# Mutations at an antibody interface with coronamic acid synthetase

The surface of coronamic acid synthetase (from Pseudomonadota) covered by this antibody Fv combines a patch of aliphatic and aromatic side chains with a polar loop and a short helix, both of which carry charged residues. All structures and binding effects described here are computed, and none has been measured.

Target sequence: MTEQVFRSIDHVAYATRDAARAAAFYEALGFEKIVDAQPIEAFGVHITKLRSPVGEIVELVEPFRDNSVVSRLLLDVEACLYHVAFRVDDMTLAGQALRAQGALTITEPMDIPYPATPAHRTMKASHMYHPSIGLFEITG

Starting antibody: VH: QVQLQESGPGLVKPSQTLSLTCTVSGYYIILFVFINWIRQHPGKGLEWIGYISLQVDTKYNPSLKSRVTISRDTSKNQFSLKLSSVTAADTAVYYCAREFFILFYWGQGTLVTVSS VL: DVVMTQSPLSLPVTLGQPASISCRSSQSNKNKRRSRSVEWFQQRPGQSPRLLIYGDRLMLSGVPDRFSGSGSGTDFTLKISRVEAEDVGVYYCYQSTRRSDTFGQGTKLEIK

Co-folded model of the target and the binder:
Amino acid sequence: MTEQVFRSIDHVAYATRDAARAAAFYEALGFEKIVDAQPIEAFGVHITKLRSPVGEIVELVEPFRDNSVVSRLLLDVEACLYHVAFRVDDMTLAGQALRAQGALTITEPMDIPYPATPAHRTMKASHMYHPSIGLFEITG
Amino acid sequence: QVQLQESGPGLVKPSQTLSLTCTVSGYYIILFVFINWIRQHPGKGLEWIGYISLQVDTKYNPSLKSRVTISRDTSKNQFSLKLSSVTAADTAVYYCAREFFILFYWGQGTLVTVSS
Amino acid sequence: DVVMTQSPLSLPVTLGQPASISCRSSQSNKNKRRSRSVEWFQQRPGQSPRLLIYGDRLMLSGVPDRFSGSGSGTDFTLKISRVEAEDVGVYYCYQSTRRSDTFGQGTKLEIK
């Protein structure tokens, strides 16, 4: 019996050249900033997260160097959709199940240093790809 | 899986235009795809020539910019490299490589010899 | 234009021993400061290159964990903790900028 792999959509991520300006747009619409410009050195980006009044998360991904994970995406545009991230219970088992369904793991699960993450509950992320849905992320 | 295959004449005479085609199979449909052309001179290292995005934006190595054109045929999912006014110094193995997110996949390469 | 300088250019290593390859990126002549990073490619004999490391330390899936990358400022390092026979080949650092992308000269790794 196959268990449910995706628990929920954790966030929708946008690449942007100016996360502060984008965040201000969302804040004017009632979103609350819950992570402010957190650096993720391996990805070359700052991450800003905003929560909507109904609990949905938008993630703003801003490069701080030329060869960040989003720099090519932002060559000719100020902002664009980057990926959807799905929450999973177990990163290893979810990765295995998704690869069995034809997905490709691009980066292995990696710890993400969120300021509010409890010490016993590490937040990991893995970029993945499937031909039918494109680039996505799993987190857990 | 995505595969790339370079094709074109293996021998080109000096002063002519070198013309190569990169055929992409096992197609992925995504927004951040770039097709790069890179060459490797005999017994030497890699030299980046330029790229074209799916939006048909190009960037070229400044040292080659006056002689190079990279283009896309949207109906055939093929990409071409043209290098004009070639000399023996342009003899090299020519690669196309697909850049997708943080991935970089290379074709097999094709040797082009510039000789009379 | 950025110049990528690799050291050493030739690296004979005893099987099972560690190896370290350095890459230095030149600065722009405009004196602007930007945090920059490199990619590392491997080219085995007779094969096309393949990407090992993105952004100086991000390991791609399928790359053996004996490979690692690090870097600071303009200096970057690729390390192999224990060289195996399949690691023979040429290693290139690579940097993308707004004007151009540039490869280092390559470091040829050989087994003694």

The prefixes H: and L: mark the antibody's heavy and light chains, each numbered sequentially, and unprefixed residues belong to the target. Initially, CDR-H3 covers the hydrophobic patch around V69 and I106, CDR-L1 meets the loop at D66 and N67, and CDR-L2 lies against A42, F43 and T105–E108. Each design is compared with its parent, the best antibody up to that point.

## H:F101L and L:S96R

H:F101, in CDR-H3, nestles among V69, Y82, I106, H127 and L135, while L:S96, in CDR-L3, only brushes D66 and R72. Together, H:F101L and L:S96R are predicted to be harmful. The design yields no reliable pose, so its contacts cannot be read. Leucine may underfill the pocket, or arginine may be repelled by R72.

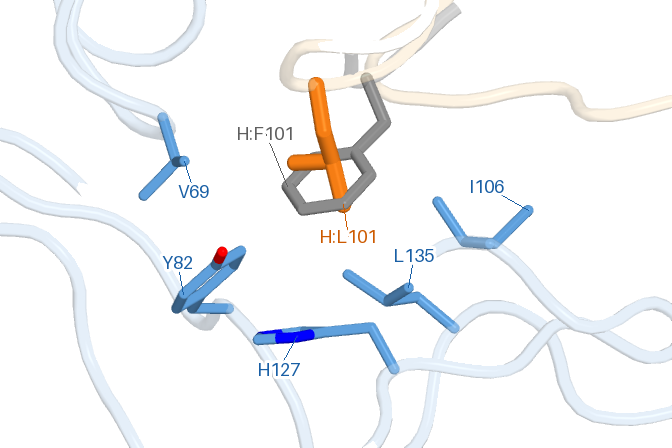
H:F101L is shown with V69, Y82, I106, H127 and L135, with the old side chain gray, the new one orange and target residues blue. These views use one predicted model apiece and draw its polar contacts as dashes; the text goes by what most predictions agree on, which may be fewer bonds.

## L:L60F

L:L60F enlarges a CDR-L2 residue that grazes I106. The design underperforms in silico. Phenylalanine makes no closer contact, and the hydrogen bond from L:E39 to N67 disappears, although another forms between L:S35 and E41. The ring may unsettle its neighbors without finding a surface of its own.

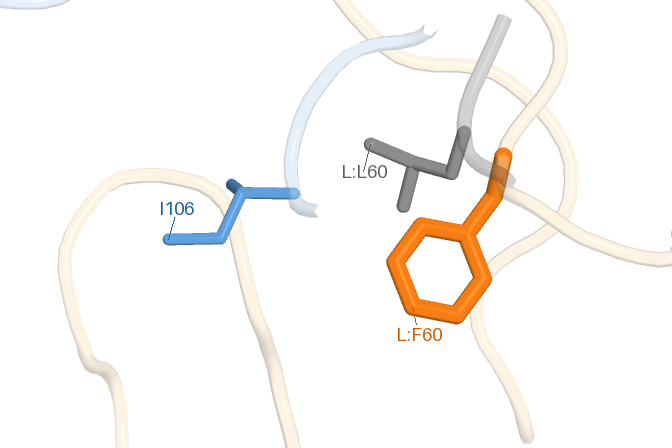
L:L60F is shown beside I106.

## H:Y105I

H:Y105, at the end of CDR-H3, has only marginal contact with L104. H:Y105I is predicted to be harmless but brings no gain, and it is not kept. Isoleucine makes no lasting contact with the target, which suggests that this position contributes little.

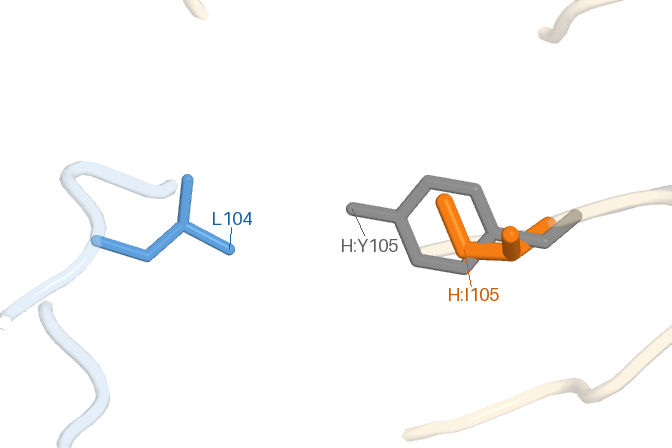
H:Y105I is shown beside L104.

## H:Y28F and H:F32H

In CDR-H1, H:Y28 rests against Y129 and P131, and H:F32 against L73. With H:Y28F and H:F32H, expected affinity is essentially unchanged, and the parent stands. Histidine still covers L73, while phenylalanine merely skims Y129. This edge of the interface appears tolerant of different rings.

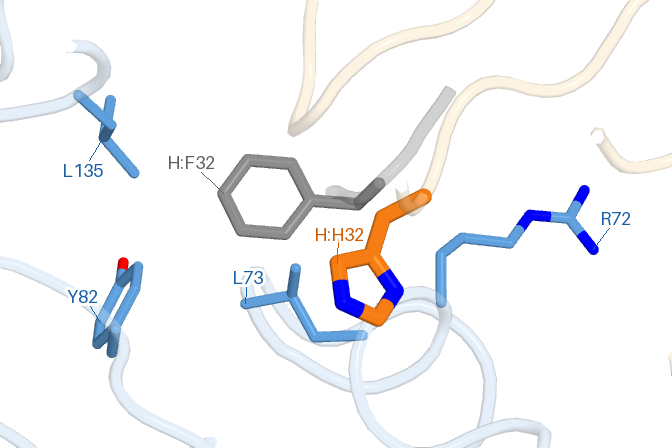
H:F32H is shown with R72, L73, Y82 and L135.

## H:I102W

H:I102W places tryptophan in CDR-H3 where isoleucine lies against V69 and I106. The mutation is expected to reduce affinity. No dependable pose emerges, but a plausible explanation is that the indole is too large for the space beside H:F101.

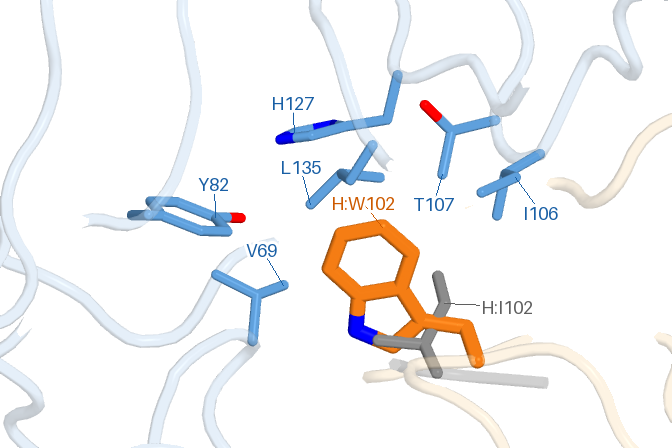
H:I102W is shown with V69, Y82, I106, T107, H127 and L135.

## H:E99Y and H:F101V

H:E99 forms a salt bridge with R72, and H:F101 occupies the hydrophobic pocket. The design combining H:E99Y and H:F101V underperforms in silico. Tyrosine lies along R72 and hydrogen-bonds to it, but valine reaches only L73 and L135. The pose shifts, and H:F34 loses R72 and L75. An underfilled pocket could explain this, although this design alone cannot separate the mutations.

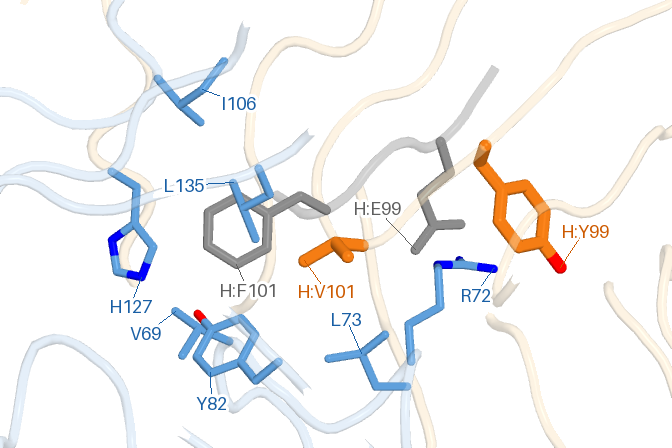
H:F101V and H:E99Y are shown with V69, R72, L73, Y82, I106, H127 and L135.

## L:R34L and L:S35K

In CDR-L1, L:R34 makes a salt bridge with D66, and L:S35 sits loosely beside F64, R65 and D66. L:R34L with L:S35K is predicted to be helpful, and this design becomes the parent. Leucine lies along P63–D66, while the lysine's backbone hydrogen-bonds to the backbone of F64 and D66. L:R57 also gains a salt bridge with E41. Close pairing of the two loops probably outweighs the lost ion pair, though neither mutation can be credited alone.

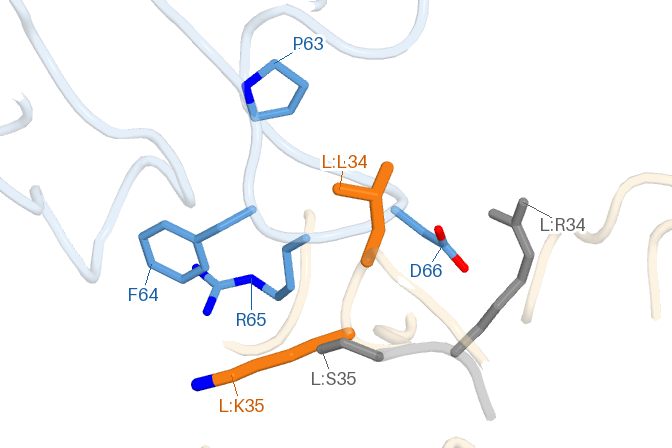
L:R34L and L:S35K are shown with P63, F64, R65 and D66, the old antibody being superimposed on the new pose.

## H:S53R

H:S53R lengthens a CDR-H2 residue that has no stable contact with the target. The design outperforms its parent in silico and is carried forward. Arginine rests against L75 and forms a salt bridge with D76, and elsewhere L:S37 gains hydrogen bonds to D66. A long aliphatic stem with a positive tip seems well matched to a leucine lying next to an aspartate.

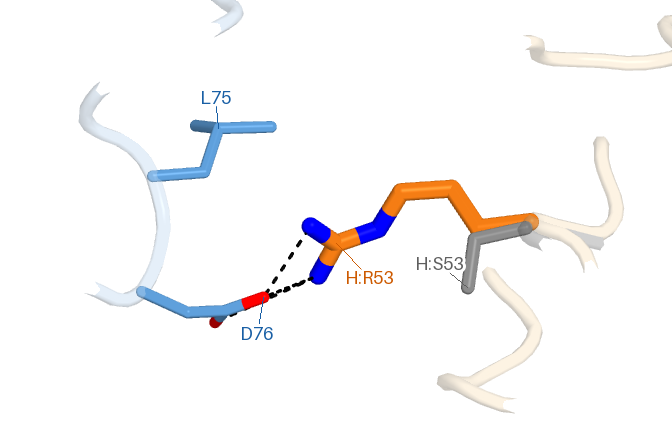
H:S53R is shown with L75 and D76.

## H:F100I and L:K35N

H:F100, in CDR-H3, leans on Y129, and L:K35 pairs with the backbone of F64 and D66. H:F100I and L:K35N together are expected to reduce affinity sharply. Isoleucine still touches Y129, but asparagine keeps only the pairing with D66, and L:S37 loses its bonds to that residue. A loosened CDR-L1 or the loss of aromatic contact with Y129 could be responsible.

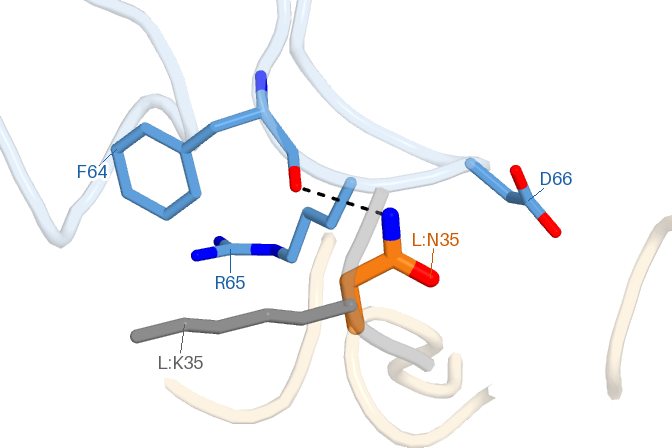
L:K35N is shown with F64, R65 and D66.

## H:F101L and L:S96F

H:F101L again alters the pocket residue, now alongside L:S96F, at a serine on the fringe of D66, N67 and R72. The pair is predicted to be very harmful. The new phenylalanine meets R72 and L75, but leucine touches only L73 and L135, and CDR-L2 loses contacts with A42 and T107. Added contact at the rim apparently cannot offset withdrawal from the pocket, and the added bulk may itself displace the antibody.

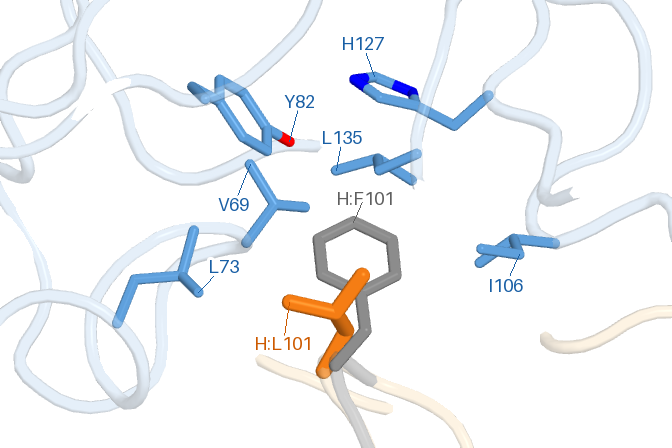
H:F101L is shown with V69, L73, Y82, I106, H127 and L135.

## H:R53Y

H:R53Y replaces the arginine that spans L75 and D76. A reduction in affinity is expected. Tyrosine hardly reaches D76 and no longer covers L75, and the bonds from L:S37 to D66 vanish. Size alone thus seems insufficient here, with charge and flexible reach the likelier requirements.

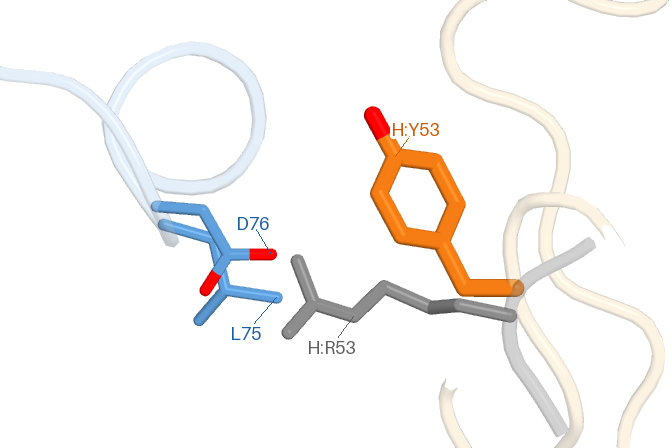
H:R53Y is shown with L75 and D76.

## H:E99Y

H:E99Y, this time alone, removes the glutamate that pairs with R72. It is predicted to be harmless, without improving on the parent, and is not retained. Tyrosine hydrogen-bonds to R72 and lies against it, apparently compensating for the salt bridge. This points to H:F101V as the likelier liability in the earlier combination, although the parent has since changed.

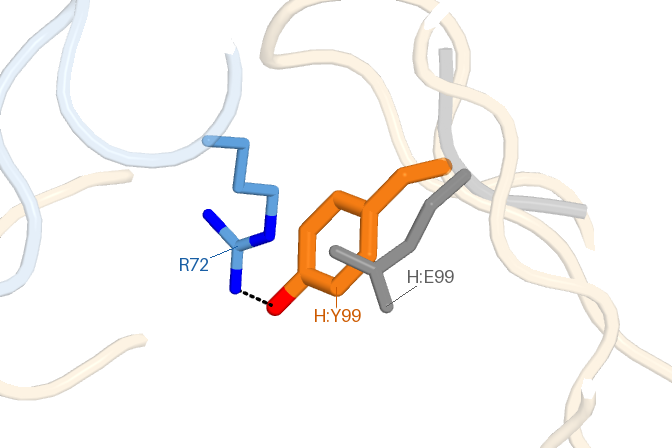
H:E99Y is shown beside R72.

## H:V56G and H:F101L

H:V56, in CDR-H2, is in faint contact with D76, whereas H:F101 is seated in the pocket. With H:V56G and H:F101L, the design underperforms in silico. Glycine makes no steady contact, and leucine keeps I106 and L135 but loses V69, Y82 and H127. The missing ring is the more probable cause, though glycine could also loosen CDR-H2.

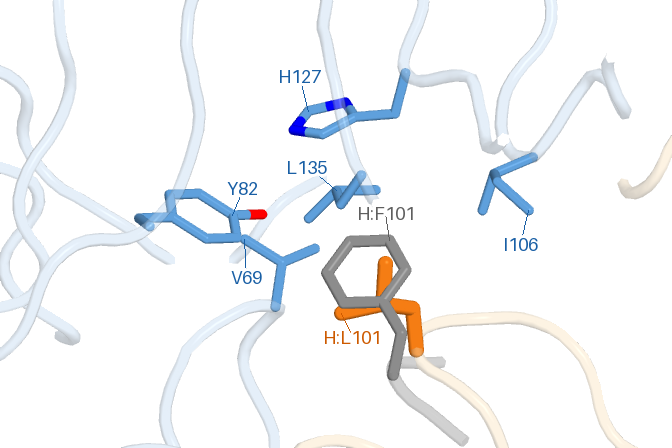
H:F101L is shown with V69, Y82, I106, H127 and L135.

## H:R53L and L:R33F

H:R53 engages L75 and D76, while L:R33, in CDR-L1, forms a salt bridge with E62 and a hydrogen bond to the backbone of R17. H:R53L with L:R33F underperforms by a wide margin in silico. Leucine only grazes L75, phenylalanine scarcely meets P63 and F64, and the salt bridge between L:D56 and R65 is also lost. Neither nonpolar replacement can pair with a carboxylate, which probably explains the decline, but their shares are unresolved.

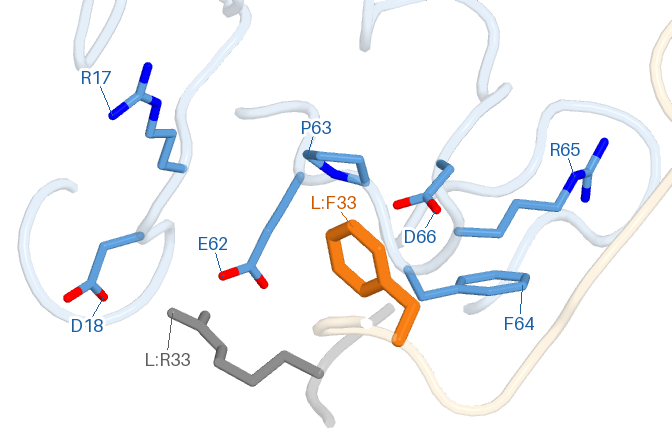
L:R33F is shown with R17, D18 and E62–D66.

## H:F101I and L:R57V

H:F101 fills the pocket, and L:R57, in CDR-L2, lies against A42 and pairs with E41, albeit near the like charge of R65. The combination of H:F101I and L:R57V is predicted to be harmful. Isoleucine retains V69, I106 and L135 but misses Y82 and H127, and valine falls almost out of reach of E41 and A42. Either loss could outweigh any relief of repulsion from R65.

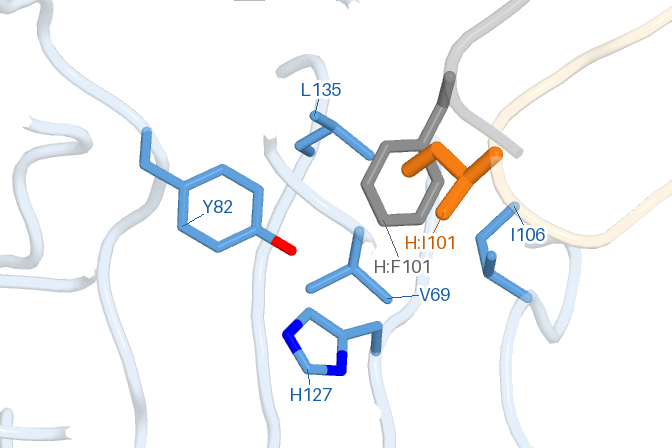
H:F101I is shown with V69, Y82, I106, H127 and L135.

## H:F32Y

H:F32Y adds a hydroxyl to the CDR-H1 ring covering L73. The design performs on a par with its parent in silico and is set aside. Tyrosine preserves the L73 contact, as histidine did, so a ring of either polarity seems to suffice.

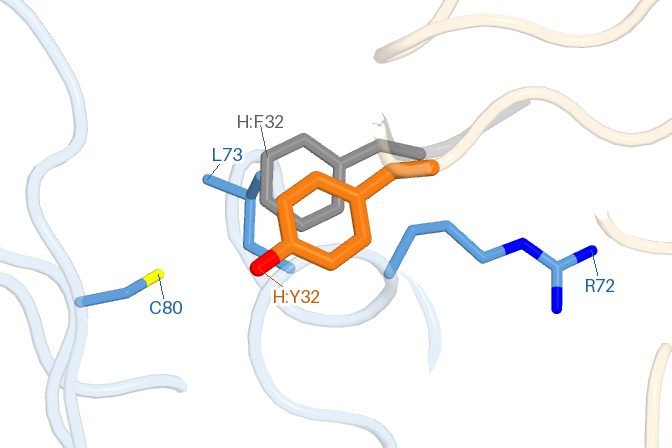
H:F32Y is shown with R72, L73 and C80.

## What the target asks of an antibody

The best design carries L:R34L, L:S35K and H:S53R. It far outperforms the starting antibody in silico, and its predicted interface is of moderate confidence.

Its sequence is: VH: QVQLQESGPGLVKPSQTLSLTCTVSGYYIILFVFINWIRQHPGKGLEWIGYIRLQVDTKYNPSLKSRVTISRDTSKNQFSLKLSSVTAADTAVYYCAREFFILFYWGQGTLVTVSS VL: DVVMTQSPLSLPVTLGQPASISCRSSQSNKNKRLKRSVEWFQQRPGQSPRLLIYGDRLMLSGVPDRFSGSGSGTDFTLKISRVEAEDVGVYYCYQSTRRSDTFGQGTKLEIK

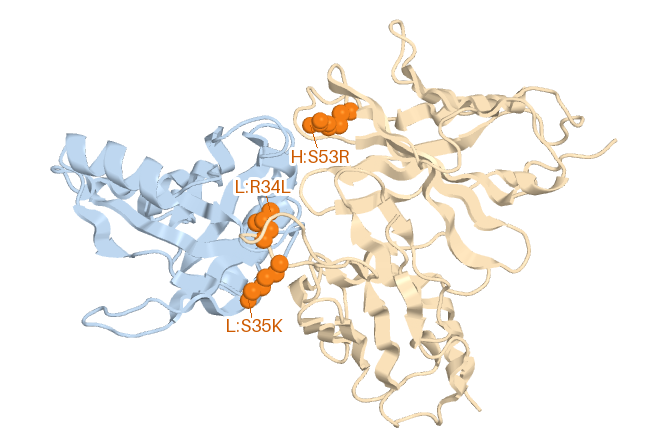
The whole complex is shown with the target pale blue, the antibody pale orange and side chains that differ from the start as orange spheres.

The predictions favor a hydrophobic center flanked by polar contacts. Phenylalanine at H:101 reaches V69, Y82, I106, H127 and L135, and every design with an aliphatic replacement underperforms, although each also carries a second mutation. Next to it, H:102 suits a compact isoleucine, and H:F100 is best left against Y129.

Around this center, the models favor arginine at H:53 for L75 and D76, and the pair L:L34 and L:K35 along P63–D66. They also support keeping L:R33 opposite E62 and L:R57 opposite E41, on evidence from paired mutations only. H:99 accepts glutamate or tyrosine against R72, H:32 accepts several rings, and H:105 appears to matter little. The changes to avoid, by these predictions, are shrinking H:101, adding bulk at H:102 or L:60, and neutralizing the arginines that meet the target's acidic residues.